Engineer: The target is a putative pre-16S rRNA nuclease from Erysipelotrichaceae: MKKYLGLDLGSVTCGVSWSDTGFIAGTVKTIRFQPDDYDSALDQILMLCREMNPDQIVLGLPLLENGDAAERAQICMEFGKQLEQEAGIPVFLQDERNTTQESEAIMLDLDISRKHRKKKIDQLAAVAILQRYLDTQVK

The starting minibinder has 69 residues: MKLTAEMILEIIKSYTKNAARELEIAIEITKEEGGEEALIDDLKIALYFIKQQGKKLIELIELFIRQNQ

Here is the predicted structure of the unmutated complex.
């Protein structure tokens, strides 16, 4: 079975998800780095790739609601190209529109404290991004 | 007795329910003992993922049953 690493890249964190089956996504960790220090994020993700040996990487693409790529999406596209080149692993971009809203709704339903919602949203979003991608692969 | 896919589906439903119950109990005990709010929140998120992954697994088995009838 193919193995997948899912990524939700933000400006200070990157949520990481995983599937060793290609059917069900689960959590791994949240990577932390200094604001906009994507070189540090890349180094940490490359280390994960060596440890977990994914066959594919799925990177969230934060498009605007109208489908246009803005600065965040352009940063993610550039990061994905660099990651693919340095890891030697195919990187696929997954539309993540509404995953943050979905994750926030889940946090509210679970009655997660406001303080911890900000810290935990990356785990939910990273799983949602990867699970969306995996669901498109099921025939 | 020969296991059927329908029997395996019921076993997985039971497993998922039991795992969720264990986490619910852990959350209640942690609250009663004055545990950290961050730990309680982590357990709630783990409970959420157990339920969601169980639901996905059930959906996949149901799909398998339909495809192989």
């Amino acid at each position: 079975m193919k193995k997948y690493l899912g990524l939700d890249l933000g400006s200070v964190t990157c949520g990481v998800s995983w599937s060793d089956t290609g059917f069900i996504a689960g959590t791994v960790k949240t990577i932390r780095f200094q604001p906009d220090d994507y070189d540090s994020a890349l180094d940490q993700i490359l280390m994960l790739c060596r440890e977990m040996n994914p066959d594919q990487i799925v990177l969230g693409l934060p498009l605007l609601e109208n489908g246009d790529a803005a600065e965040r999406a352009q940063i993610c596209m550039e990061f994905g190209k660099q990651l693919e080149q340095e890891a030697g692993i195919p990187v696929f971009l997954q539309d993540e529109r509404n995953t943050t809203q979905e994750s926030e709704a889940i946090m509210l339903d679970l009655d997660i404290s406001r303080k911890h919602r900000k810290k935990k949203i990356d785990q939910l979003a990273a799983v949602a991004i990867l699970q969306r991608y995996l669901d498109t692969q099921v025939k | 007795m020969k296991l059927t896919a329908e029997m395996i589906l019921e076993i997985i439903k039971s497993y998922t329910k039991n795992a969720a119950r264990e986490l619910e109990i852990a959350i209640e005990i942690t609250k009663e003992e004055g545990g950290e709010e961050a730990l309680i929140d982590d357990l709630k998120i783990a409970l959420y993922f157990i339920k969601q992954q169980g639901k996905k697994l059930i959906e996949l088995i149901e799909l398998f049953i339909r495809q192989n009838q």

Where does it sit?

Analyst: Its second helix runs from target S113 and H116, past K120 and a hydrophobic patch around L110, I112 and L124, to F23 and I24. All structures and binding effects here are model predictions, so experiments might disagree.

Engineer: In that helix, binder E37 touches target S113 and H116, and D41 hydrogen-bonds to both. Binder Y48 rests on target I106, L110 and L124, and F49 on target T27, L124 and V127. Would E37S+D41M+Y48W+F49D change binding?

Analyst: Yes, predicted binding is far weaker, with no reliable placement. Lost hydrogen bonds or a charge facing hydrophobic residues could be responsible. The start remains the current lead.

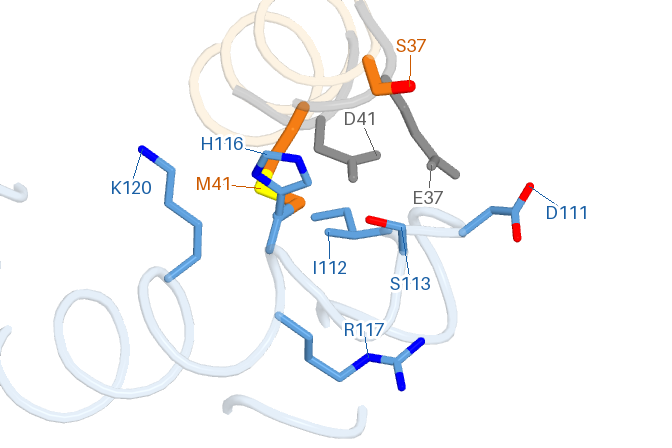
D41M and E37S near target I112, S113 and H116, with old side chains gray, new ones orange and target residues blue. The close-ups each come from a single predicted structure, whose polar contacts are dashed; a bond that most other predictions lack is treated as absent in the text.

Engineer: Binder D42 forms a salt bridge with target K120. Does D42N+F49L, which also removes the ring at 49, weaken the interaction?

Analyst: Yes, it is predicted to, and the binder's position is uncertain. Losing the charge pair and shrinking the hydrophobic side chain may be costly in this sequence.

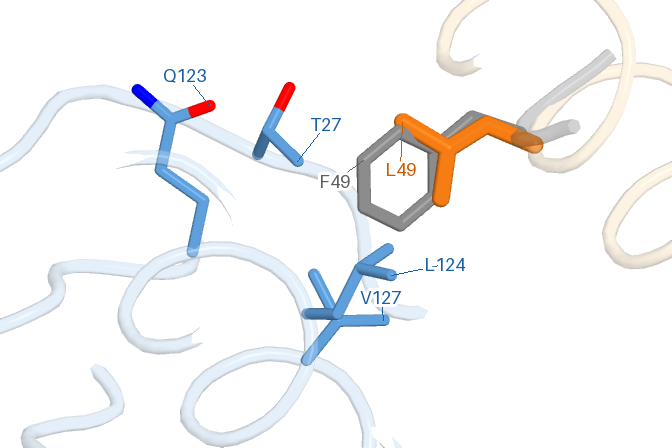
F49L beside target T27, Q123, L124 and V127.

Engineer: Binder I29, in the first helix, has no lasting contact, while I45 touches target I112 and K120. Is I29N+D42N+I45V+F49L worth keeping?

Analyst: Yes, predicted binding improves, making this the current lead. N42 hydrogen-bonds to target K120, V45 retains both partners, and L49 touches target T27 and L124. Compared with the previous step, I29N, I45V or both make the difference, though their contacts don't show how.

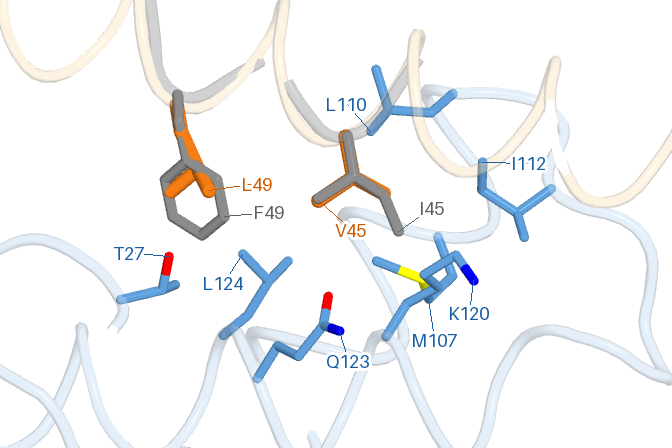
I45V and F49L near target T27, I112, K120 and L124.

Engineer: Binder A20, in the first helix, has no regular target partner. Would A20P make any difference?

Analyst: Yes, modelled binding is far stronger, and it is carried forward. P20 has no partner either, but binder M1, L3 and M7 now gather on target F23. Proline restricts the backbone and may reposition the binder's N-terminal segment.

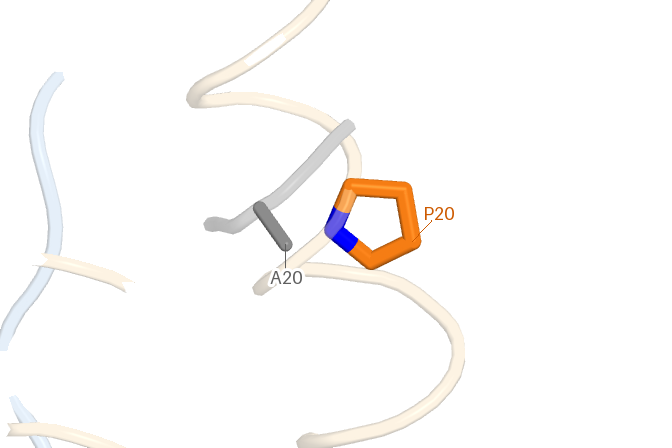
A20P, with the old binder laid onto the new pose and no target residue close enough to draw.

Engineer: Binder E22 hydrogen-bonds to target T27, and E33 pairs with target K120. Binder Q53 touches target I24, which L57 only grazes. Does E22D+E33D+Q53N+L57E weaken binding?

Analyst: Yes, greatly, in the prediction. The target I24 contacts persist, but binder D22 and D33 hardly reach their partners. Aspartate is probably too short for those polar bonds.

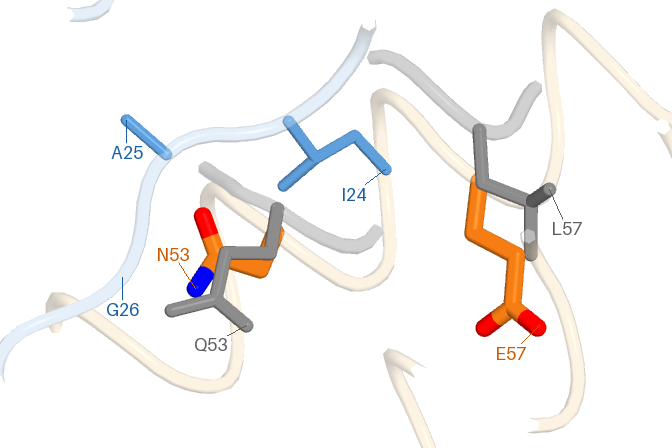
Q53N and L57E near target I24, A25 and G26.

Engineer: Binder D41 bonds to target S113 and H116, and Y48 covers the hydrophobic patch. Is D41E+Y48V worth adopting?

Analyst: No, predicted binding falls sharply, leaving no dependable pose. Glutamate may overshoot the polar site, or valine may cover too little of the patch.

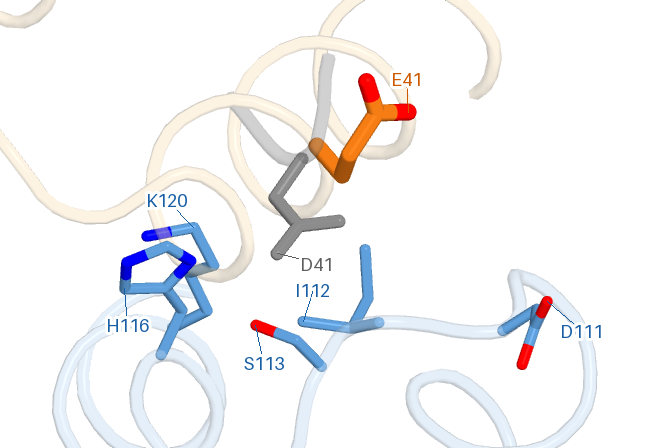
D41E, laid onto the earlier design's pose, near target I112, S113 and H116.

Engineer: Binder L60 lies against target F23 and I24. Would L60I bind any differently?

Analyst: Yes, far more weakly by prediction. I60 keeps both partners, but binder M1, L3 and M7 leave target F23. Branching nearer the backbone may disturb that cluster.

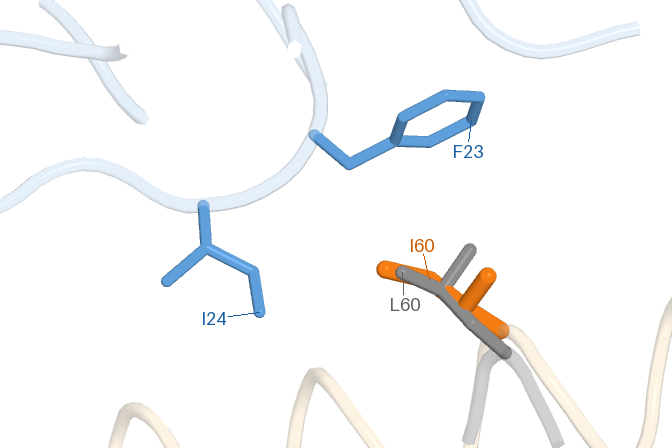
L60I beside target F23 and I24.

Engineer: Binder E22 bonds to target T27, N42 to target K120, and K44 to the backbone of target L110 and D111, beside the patch under binder Y48. Does E22V+N42E+K44R+Y48W loosen the interaction?

Analyst: Yes, the computed loss is large. E42 forms a salt bridge with target K120, W48 keeps the patch, and R44 still bonds to target D111. However, V22 cannot make glutamate's hydrogen bonds, and binder E33 loses its bridge, either of which may matter.

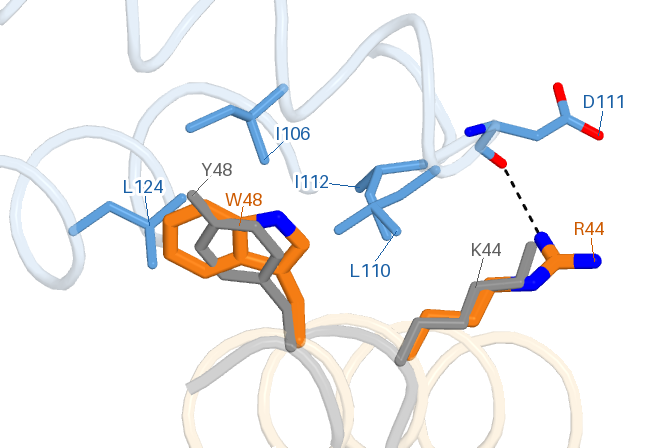
K44R and Y48W near target I106, L110, D111 and L124.

Engineer: Binder I11 touches target M1, T21 and F23, and E32 pairs with target K119. Binder L49 meets target Q123, L124 and V127, and Q53 meets target I24. Should I11L+E32K+L49M+Q53H be kept?

Analyst: No, predicted binding declines steeply. M49 and H53 still reach the target, but L11 and K32 disengage and the N-terminal cluster lets go. Target K119 plausibly repels the new lysine.

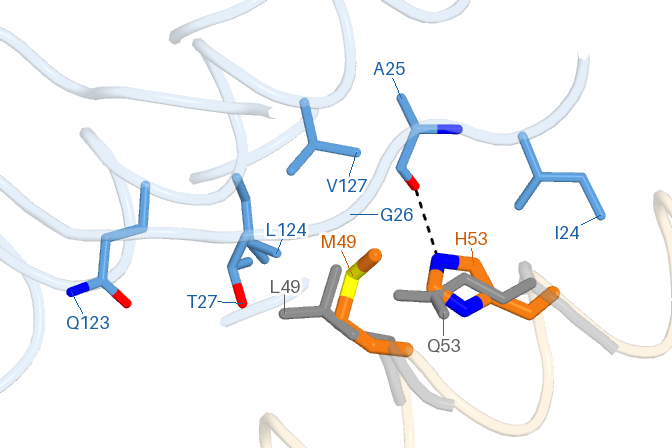
L49M and Q53H near target I24, A25, T27, L124 and V127.

Engineer: Binder N42 and V45 both contact target K120. With the same changes at 11 and 32, would I11L+E32K+N42D+V45I alter binding?

Analyst: Yes, it is expected to be far weaker. D42 regains its salt bridge and I45 packs more broadly, but the pose shifts, and L11, K32 and the N-terminal cluster disengage. The local gains apparently cannot compensate.

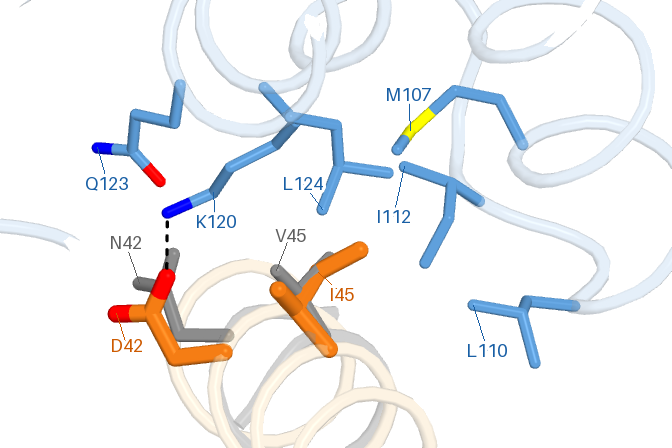
V45I and N42D near target M107, I112, K120 and L124.

Engineer: Does E22N+E33Y, replacing the glutamates that hold target T27 and K120, weaken the interaction?

Analyst: Yes, modelled binding drops. N22 only brushes target T27, and Y33 skims target R32 and K119. The lost hydrogen bonds and salt bridge are the likely cost.

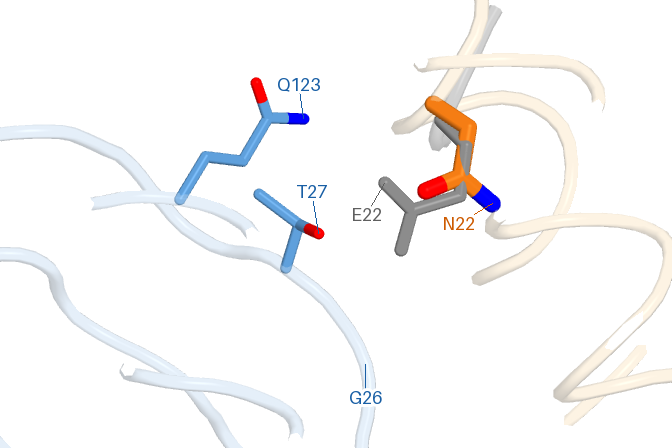
E22N near target G26, T27 and Q123.

Engineer: Binder I25 also touches target T27. Is I25T worth having?

Analyst: Not especially; predicted binding barely changes, so I25 stays. T25 preserves the contact, suggesting that a smaller branched side chain suffices.

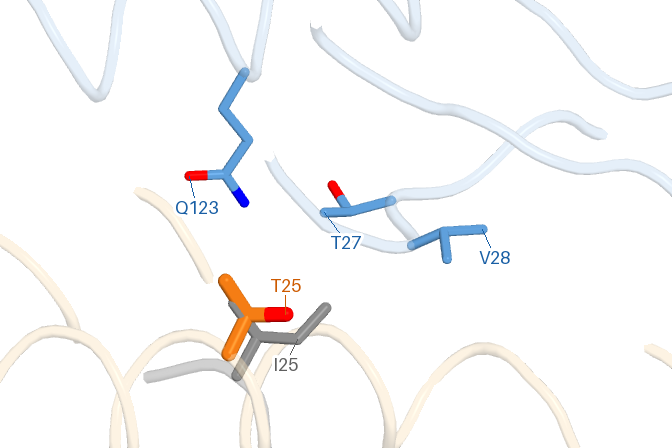
I25T near target T27, V28 and Q123.

Engineer: Would L60E, replacing the leucine on target F23 and I24, affect binding?

Analyst: Yes, computed binding is much weaker. E60 keeps only target F23, which the binder's N-terminal cluster abandons. A charge probably suits this greasy spot poorly.

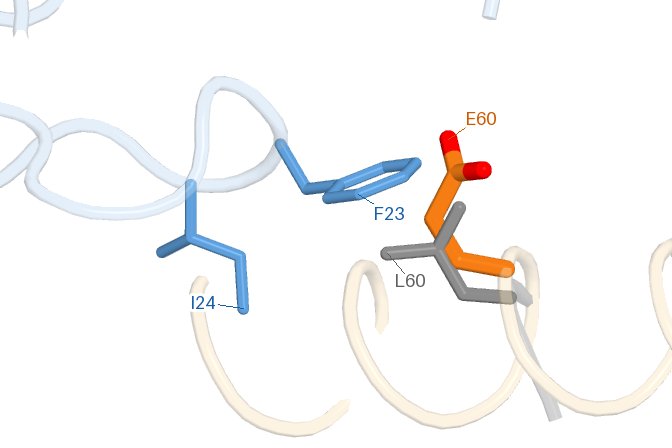
L60E beside target F23 and I24.

Engineer: Binder V45 leans on target K120. Does changing it along with that same leucine, as V45Q+L60S, weaken binding?

Analyst: Yes, severely in the prediction, with no trustworthy placement. Both replacements put polar groups where nonpolar ones packed, so either could contribute.

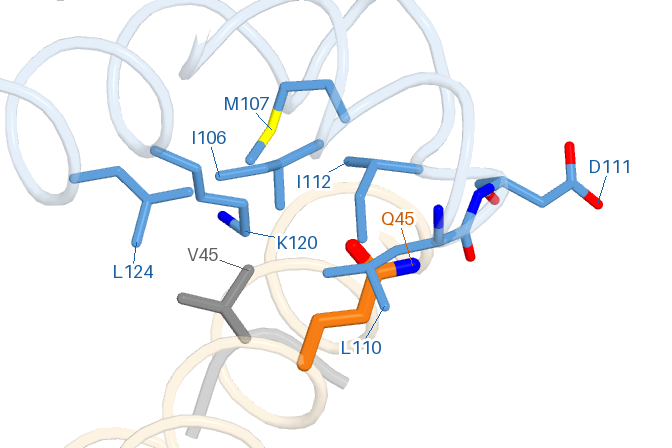
V45Q, laid onto the earlier design's pose, near target M107, I112, K120 and L124.

Engineer: Binder I11 sits against target M1, T21 and F23, and E32 bridges to target K119. Would I11L+E32Q be worth keeping?

Analyst: No, predicted binding is far poorer. Both positions lose their contacts, and the N-terminal cluster leaves target F23. This happens without charge reversal, but I11L always comes with a replacement at 32, so their effects remain entangled.

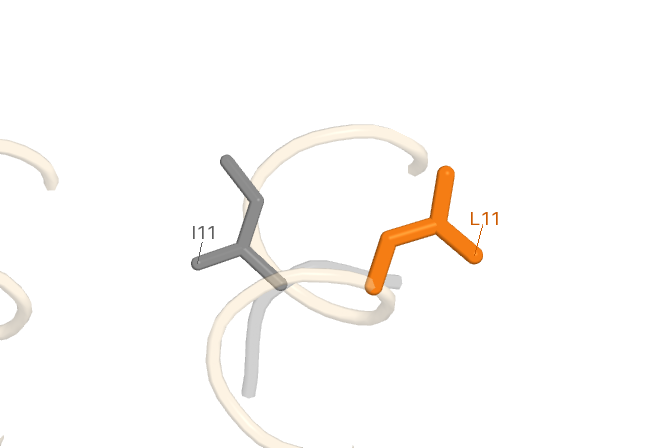
I11L, with the old binder laid onto the new pose and no target residue close enough to draw.

Engineer: Binder I11, Q53 and L60 surround target F23 and I24, while N29 hydrogen-bonds to target K119. Would I11W+N29E+Q53I+L60W bind differently?

Analyst: Yes, far more weakly, as modelled. E29 bridges to target K119 and K120, and I53 keeps target I24. But W11 retains only target F23, while W60 and the N-terminal cluster come away. The tryptophans may be too bulky.

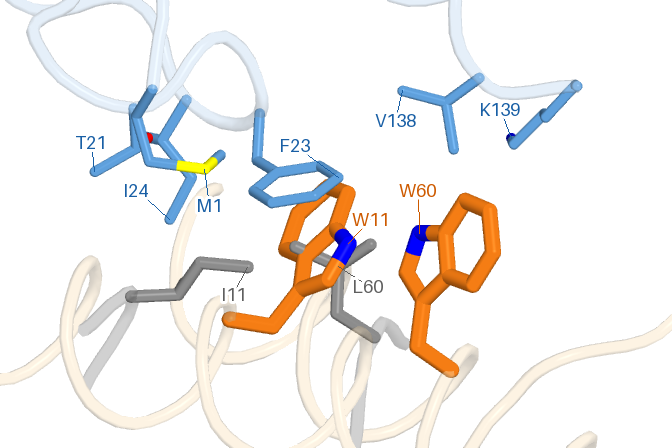
I11W and L60W near target M1, T21, F23 and I24.

Engineer: Binder L3, in the N-terminal loop, touches target F23. Does L3I weaken the interaction?

Analyst: No, it is predicted to be essentially unaffected, and L3 stays. I3 makes no lasting contact, so this part of the cluster seems dispensable.

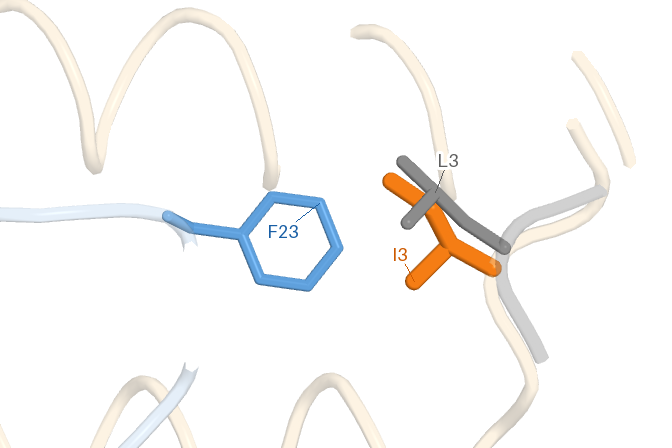
L3I near target F23.

Engineer: Binder I27 has no regular partner, while K44 bonds to the backbone of target L110 and D111. Is I27E+K44R worth adopting?

Analyst: Yes, predicted binding improves, and this becomes the current lead. R44 gives up target L110 but keeps the backbone bond to target D111 and adds a salt bridge to it. E27 stays off the interface. The bridge is a plausible cause, though neither replacement appears alone.

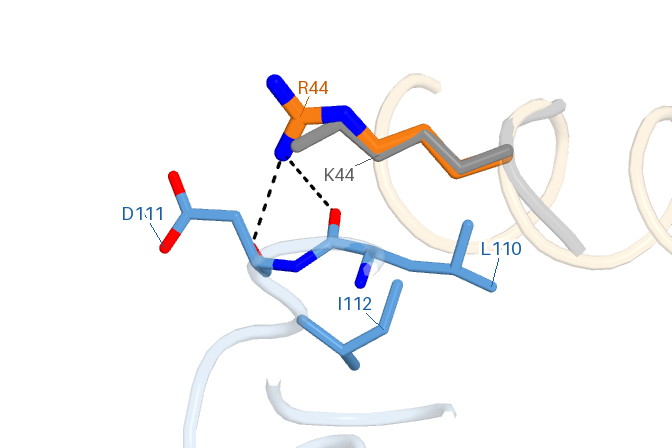
K44R beside target L110, D111 and I112.

Engineer: Binder Y48 covers target I106, L110 and L124, and L60 covers target F23 and I24. Would Y48I+L60Y change binding?

Analyst: No, modelled binding is about the same, so the current lead stands. I48 touches only target L110, while Y60 keeps both partners and hydrogen-bonds to the backbone of target F23. A loss and a gain may cancel.

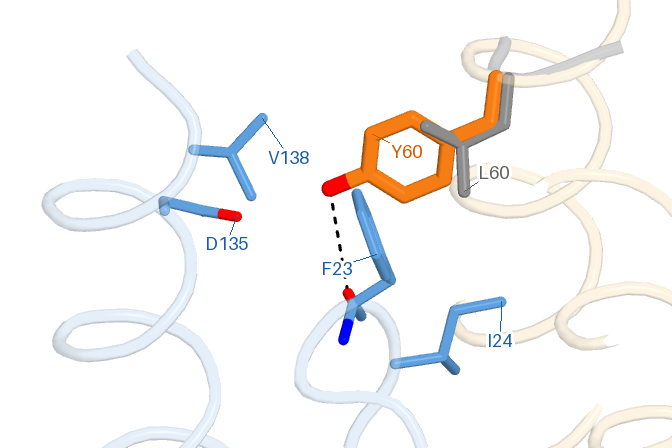
L60Y near target F23, I24, D135 and V138.

Engineer: Which design is best overall?

Analyst: The one carrying A20P+I27E+I29N+D42N+K44R+I45V+F49L, with a confidently modelled interface and far better predicted binding than the start: MKLTAEMILEIIKSYTKNAPRELEIAEENTKEEGGEEALIDNLRVALYLIKQQGKKLIELIELFIRQNQ

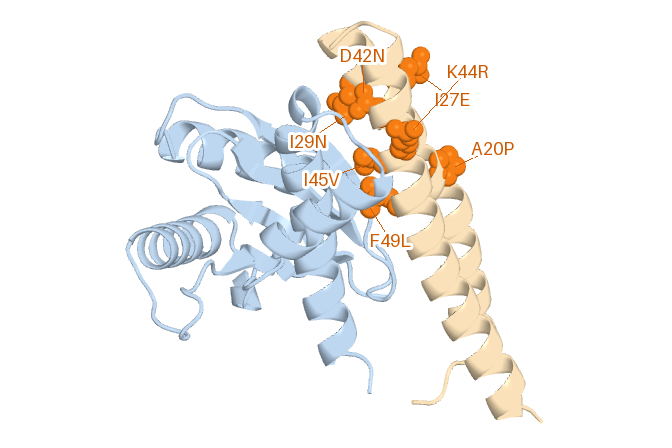
The final complex, with the target pale blue, the binder pale orange and side chains that differ from the start as orange spheres.

Engineer: What does this target want from a binder?

Analyst: The predictions favor hydrophobic cover around target F23 and I24 from binder M1, M7, I11 and L60, apparently helped by proline at 20. In the middle, they favor modest nonpolar side chains at binder 45 and 49, with Y48 spanning target I106, L110 and L124, although isoleucine at 48 is tolerated alongside tyrosine at 60.

Around that packing, they favor polar side chains with suitable reach: binder glutamates at 22, 32 and 33 for target T27, K119 and K120, aspartate at 41 for target S113 and H116, asparagine at 42 for target K120, and arginine at 44 for target D111.

They argue against isoleucine or glutamate at binder 60. Less certainly, because the replacements come in groups, they discourage shortening or removing those glutamates, changing I11, and putting polar side chains at 45 or 49. Extra contacts elsewhere do not rescue any variant whose N-terminal cluster leaves target F23.